A nanobody on a helical patch of a peptidoglycan-binding protein

The surface this nanobody covers on its target, a peptidoglycan-binding protein, is largely helical. One stretch presents threonine, valine, lysine and alanine side chains, and another a cluster of aromatic rings. All structures and effects on binding described here come from computation, not from experiment.

Target sequence: MAGTAVLLGGALATAPAALAAPAADTCRGVSTVGLYCGYDPGTKWAEQGSKGAHVKEIQALINETTVYRKASGKRLSVDGDFGPATKAAVTWFQWYYIGESASDGIVGPQTWKELRYGKR

Starting nanobody: QVQLQESGGGLVQSGGSLRLSCAASRNISKFVLTGWYRQAPGNQRELVASIRPPEPPEYVDSVKGRFTISRDIAENTVYLQMNSLNPEDTAVYYCKGSRFIGSTLYDYWGKGTQVTVSS

Residues are numbered sequentially along each chain, not by an antibody scheme. At the start, the binder's V32, in CDR1, rests against target W95 and Y96. In CDR2, P53 meets W95, and P54 lies against T91, W92 and W95. In CDR3, F100 covers V67, K70 and A71, while S103 makes a backbone hydrogen bond to K70. Each step changes the current lead, the best design so far, and is compared with it.

Under P54->R, predicted binding to the target is severely impaired. The binder's proline sets a compact, nonpolar ring against target T91, W92 and W95, whereas the arginine variant cannot be placed on the target with confidence. A long, flexible, charged side chain may be a poor substitute for that ring, and the loop also loses proline's restraint on its backbone.

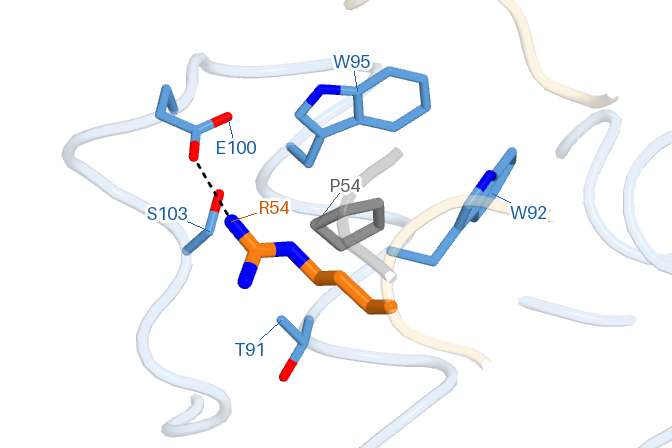
P54->R near target T91, W92 and W95, with the old side chain in gray, the new one in orange and target residues in blue. The close-ups each come from a single predicted structure, whose polar contacts are dashed; the text goes by what most predictions agree on, which may be fewer bonds.

F100->W is likely to bind far worse than the current lead. The phenylalanine in CDR3 lies across target V67, K70 and A71, and with tryptophan no reliable binding arrangement emerges. Both side chains are aromatic, so the larger size or different shape of the indole is a plausible cause.

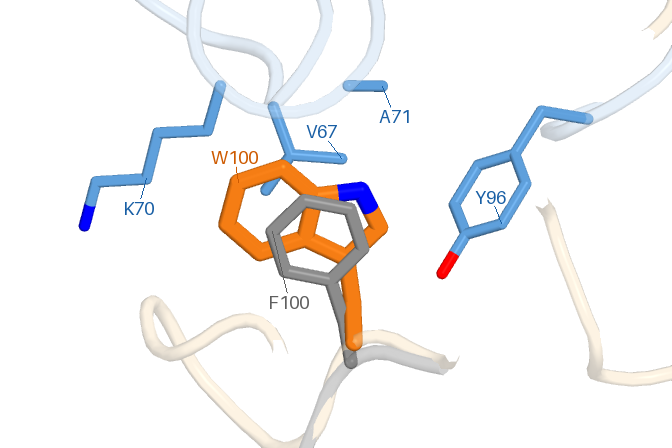
F100->W laid onto the earlier design's pose, with target V67, K70, A71 and Y96.

In the presence of P53->R + F100->W, modelled binding appears greatly diminished. The pair replaces the proline beside target W95 and the phenylalanine over V67, K70 and A71, and the resulting complex is too uncertain to show new contacts. Because F100->W is already very damaging alone, this step says little about arginine at 53.

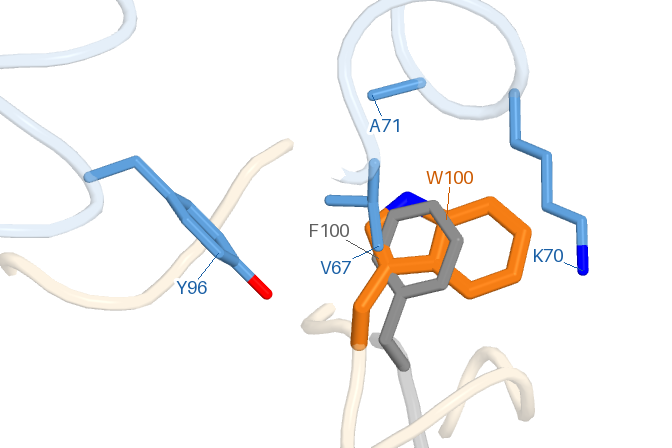
F100->W beside target V67, K70, A71 and Y96.

The P54->F variant shows much poorer predicted binding. Phenylalanine might seem a natural partner for target W92 and W95, which the proline touches along with T91, but the variant finds no dependable position on the target. Nonpolar character alone is apparently not enough here.

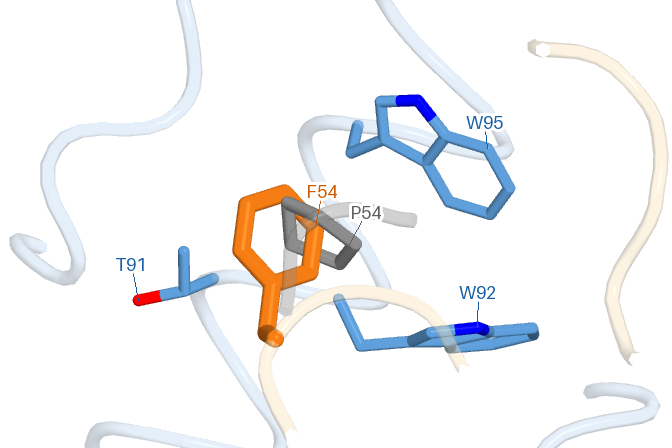
P54->F with target T91, W92 and W95.

For S29->V, computed binding is lower. This CDR1 serine only grazes target W95, and the placement of the valine variant is uncertain, so the contacts do not explain the loss. A branched side chain in place of a small polar one may alter the shape of the loop.

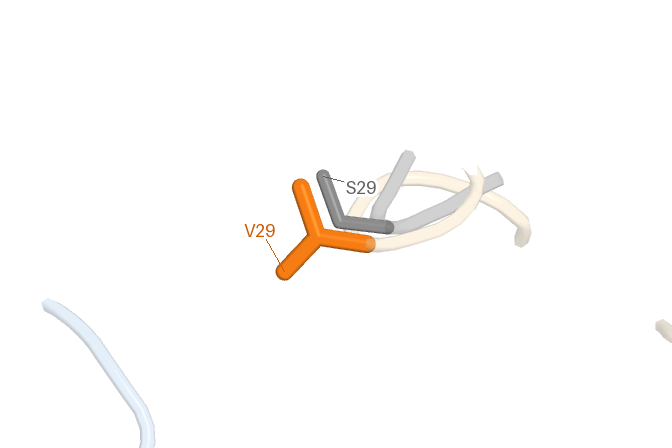
S29->V, with no target residue close enough to be drawn.

With S103->W, the binder is predicted to outperform the current lead. The binder's serine offers just a backbone hydrogen bond to target K70. Tryptophan keeps that bond and also spreads against T65, T66 and V67. The methyl groups of threonine and valine suit a broad ring, and the added buried surface probably accounts for the gain. This variant becomes the current lead.

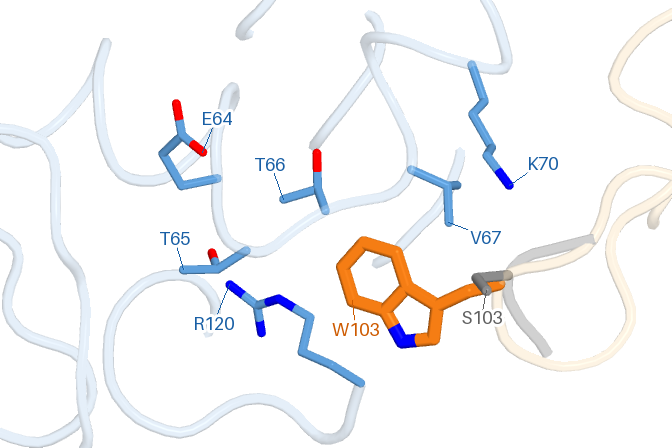
Binder S103->W among target E64, T65, T66, V67, K70 and R120.

Under W103->D + L105->E, binding is expected to be badly impaired. The aspartate retains the backbone hydrogen bond to target K70 and adds a salt bridge to it, but gives up the contact with T65, T66 and V67. Binder L105 only brushes K70, and the glutamate replacing it has no lasting partner. Farther away, binder V32 and P54 both lose contact with target W95. The salt bridge does not appear to repay the lost nonpolar contact, although the blame cannot be divided between the two changes. The lead keeps W103.

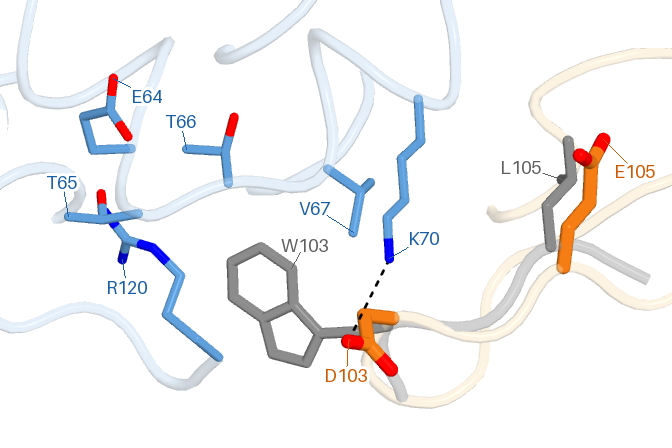
W103->D + L105->E, with target E64, T65, T66, V67, K70 and R120.

P53->W is likely to bind far more weakly than the current lead. Proline here sits against target W95, and the tryptophan variant yields no trustworthy complex. The two consecutive prolines restrict the shape of CDR2, so replacing one may disturb both its own contact and the presentation of its neighbor.

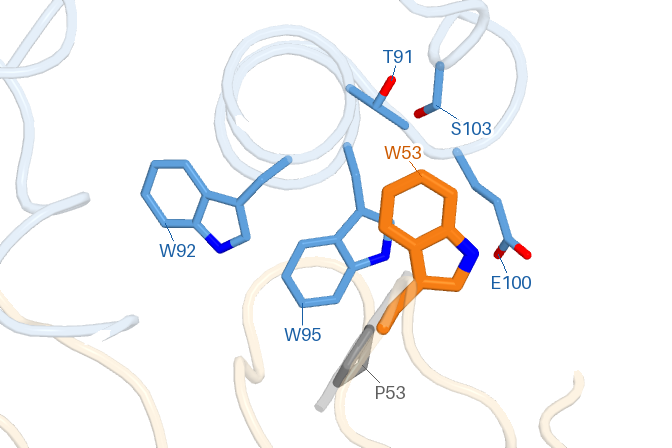
P53->W near target T91, W92 and W95.

In the presence of F31->L, predicted binding appears sharply diminished. Phenylalanine and leucine alike make only glancing contact with target W95, so the direct contacts give no reason for so large a loss. The aromatic ring may instead serve within the binder, supporting the loops that meet the target.

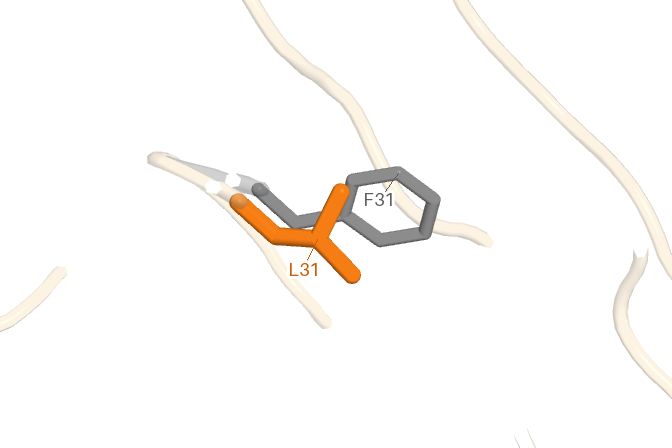
F31->L, with no target residue near enough to be shown.

The P54->V + F100->S variant shows far poorer binding in the model. It removes both the proline against target T91, W92 and W95 and the phenylalanine against V67, K70 and A71, and its position on the target is unresolved. Valine lacks proline's backbone restraint and serine offers little nonpolar surface, so either change could be responsible.

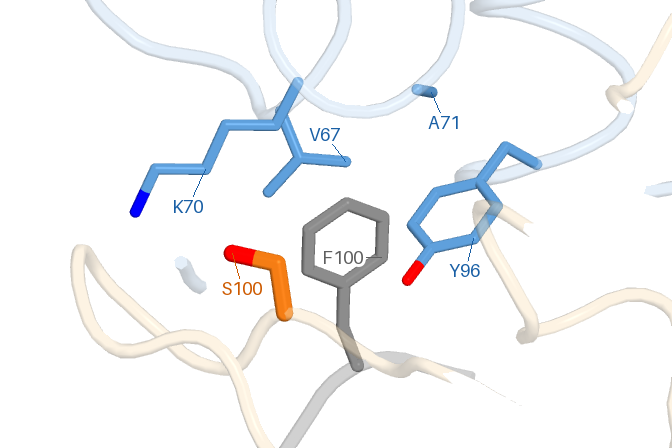
F100->S beside target V67, K70, A71 and Y96.

For S29->A + P53->I, expected binding is much lower. In the lead, the serine skims target W95 and the proline rests on it, while the variant has no well-defined binding arrangement. The result is consistent with a need for proline at 53, but position 29 has also proved sensitive, and neither change is isolated.

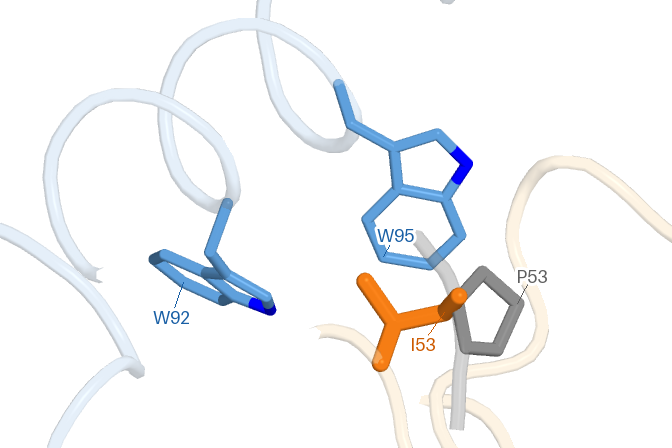
P53->I with target W92 and W95.

With P54->F, now made in the design carrying W103, the binder is predicted to underperform the current lead by a wide margin. This time the complex can be modelled, and phenylalanine reaches the same target residues as proline: T91, W92 and W95. Having the same neighbors does not guarantee the same fit. The contacts leave the loss unexplained, though a less snug or less rigid loop could produce it.

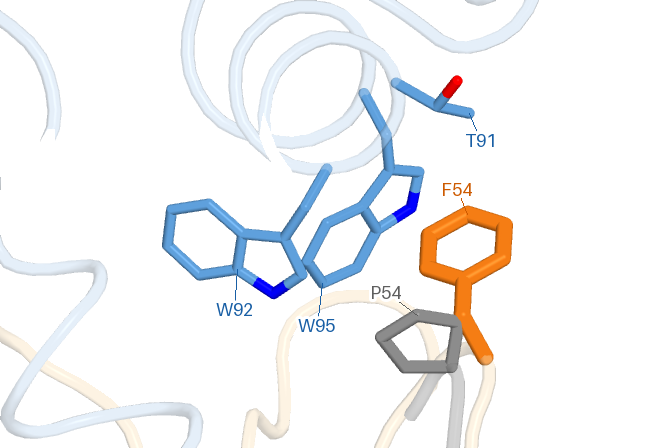
P54->F with target T91, W92 and W95, the old binder laid onto the new pose.

Under F31->W, computed binding is improved. Like phenylalanine, tryptophan hardly reaches target W95, so no new contact accounts for the gain. Taken with the leucine result, this suggests that a large aromatic side chain helps indirectly, perhaps by steadying CDR1. W31 joins W103 in the current lead.

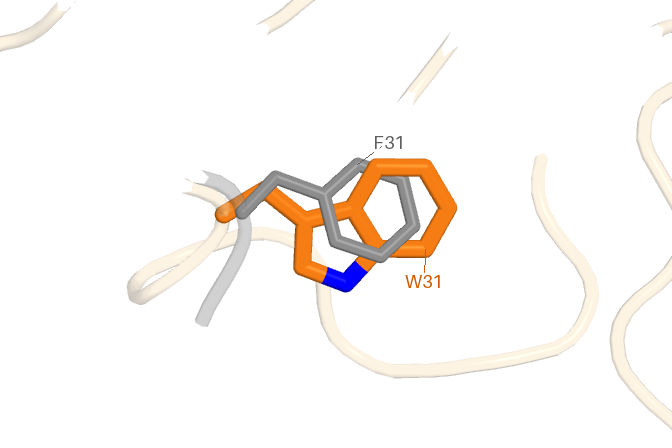
F31->W, with no target residue within drawing range.

P54->S is likely to bind much less well than the current lead. The proline's contacts with target T91, W92 and W95 give way to a complex that cannot be modelled reliably. Since a small polar residue fares badly just as the large ones do, excess bulk cannot be the whole explanation at this position.

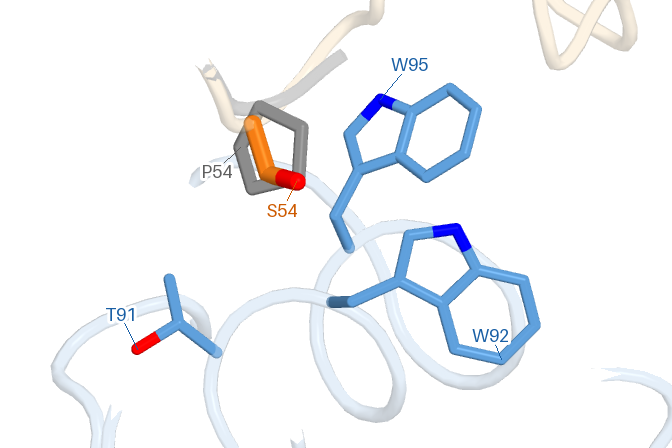
P54->S laid onto the earlier design's pose, with target T91, W92 and W95.

In the presence of P54->M, predicted binding appears strongly diminished. Methionine keeps the contacts with target T91 and W95 but misses W92, and binder V32 comes away from W95. A new salt bridge between binder E55 and target K74 does not rescue the design. Even an adaptable nonpolar chain seems unable to reproduce the fit and rigidity of proline.

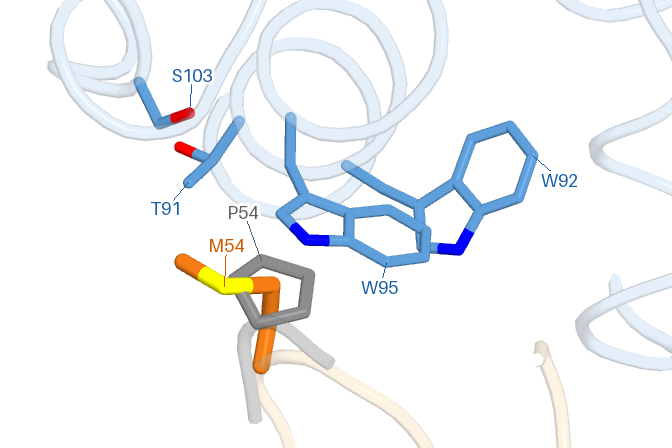
P54->M near target T91, W92 and W95.

The E55->Y + F100->L variant shows better predicted binding. Glutamate at 55 scarcely meets target A88, whereas tyrosine lies against it and forms a hydrogen bond to its backbone. Alanine's small side chain leaves the backbone accessible, which may suit a residue offering both a flat ring and a hydroxyl. Leucine at 100 keeps the nonpolar contacts with target V67 and A71 but no longer lies against K70. Binder V32 also loses its contact with W95, and W103 its backbone hydrogen bond to K70. The new contacts at A88 could outweigh these losses, but neither change is tested alone, so the credit belongs to the pair. Both are carried forward.

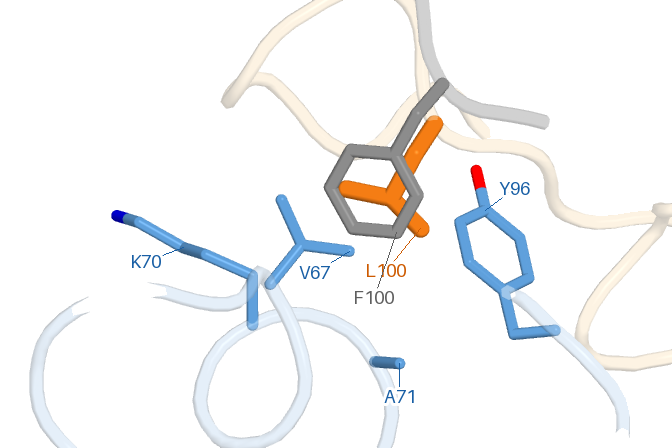
F100->L with target V67, K70, A71 and Y96.

The best design overall is therefore F31->W + E55->Y + F100->L + S103->W. It is predicted to bind far better than the starting nanobody, and its interface is modelled with confidence.

Final nanobody: QVQLQESGGGLVQSGGSLRLSCAASRNISKWVLTGWYRQAPGNQRELVASIRPPYPPEYVDSVKGRFTISRDIAENTVYLQMNSLNPEDTAVYYCKGSRLIGWTLYDYWGKGTQVTVSS

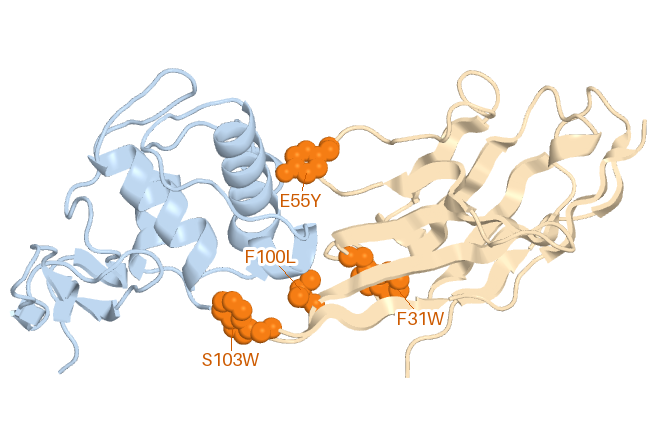
The whole final complex, with the target in pale blue, the binder in pale orange and the side chains that differ from the start as orange spheres.

The predictions favor a binder that meets this target mainly with well-fitted nonpolar and aromatic side chains. In CDR2, they favor proline at both 53 and 54, the first against target W95 and the second against T91, W92 and W95. The evidence is strongest at 54, where charged, aromatic, small polar and flexible replacements each do much worse. Next to the prolines, tyrosine at 55 supplies a ring and a hydrogen bond at target A88.

In CDR3, the predictions favor tryptophan at 103 over target T65, T66 and V67, and a medium-sized hydrophobic residue at 100 against V67 and A71. Phenylalanine serves there, as does leucine in the company of Y55, while tryptophan is disfavored. In CDR1, they favor a large aromatic residue at 31, despite its minimal contact, and keeping serine at 29. Binder K30 and V32 complete the final interface, though neither is varied: K30 lies along target Y96 and hydrogen bonds to its backbone, and V32 meets A71 and Y96.

The changes to avoid, on these predictions, are replacing either CDR2 proline, enlarging residue 100, swapping the ring at 31 for leucine, and trading nonpolar contact for charge pairing. Both variants that gain a salt bridge to a target lysine lose close contacts as well, and both are predicted to bind far worse.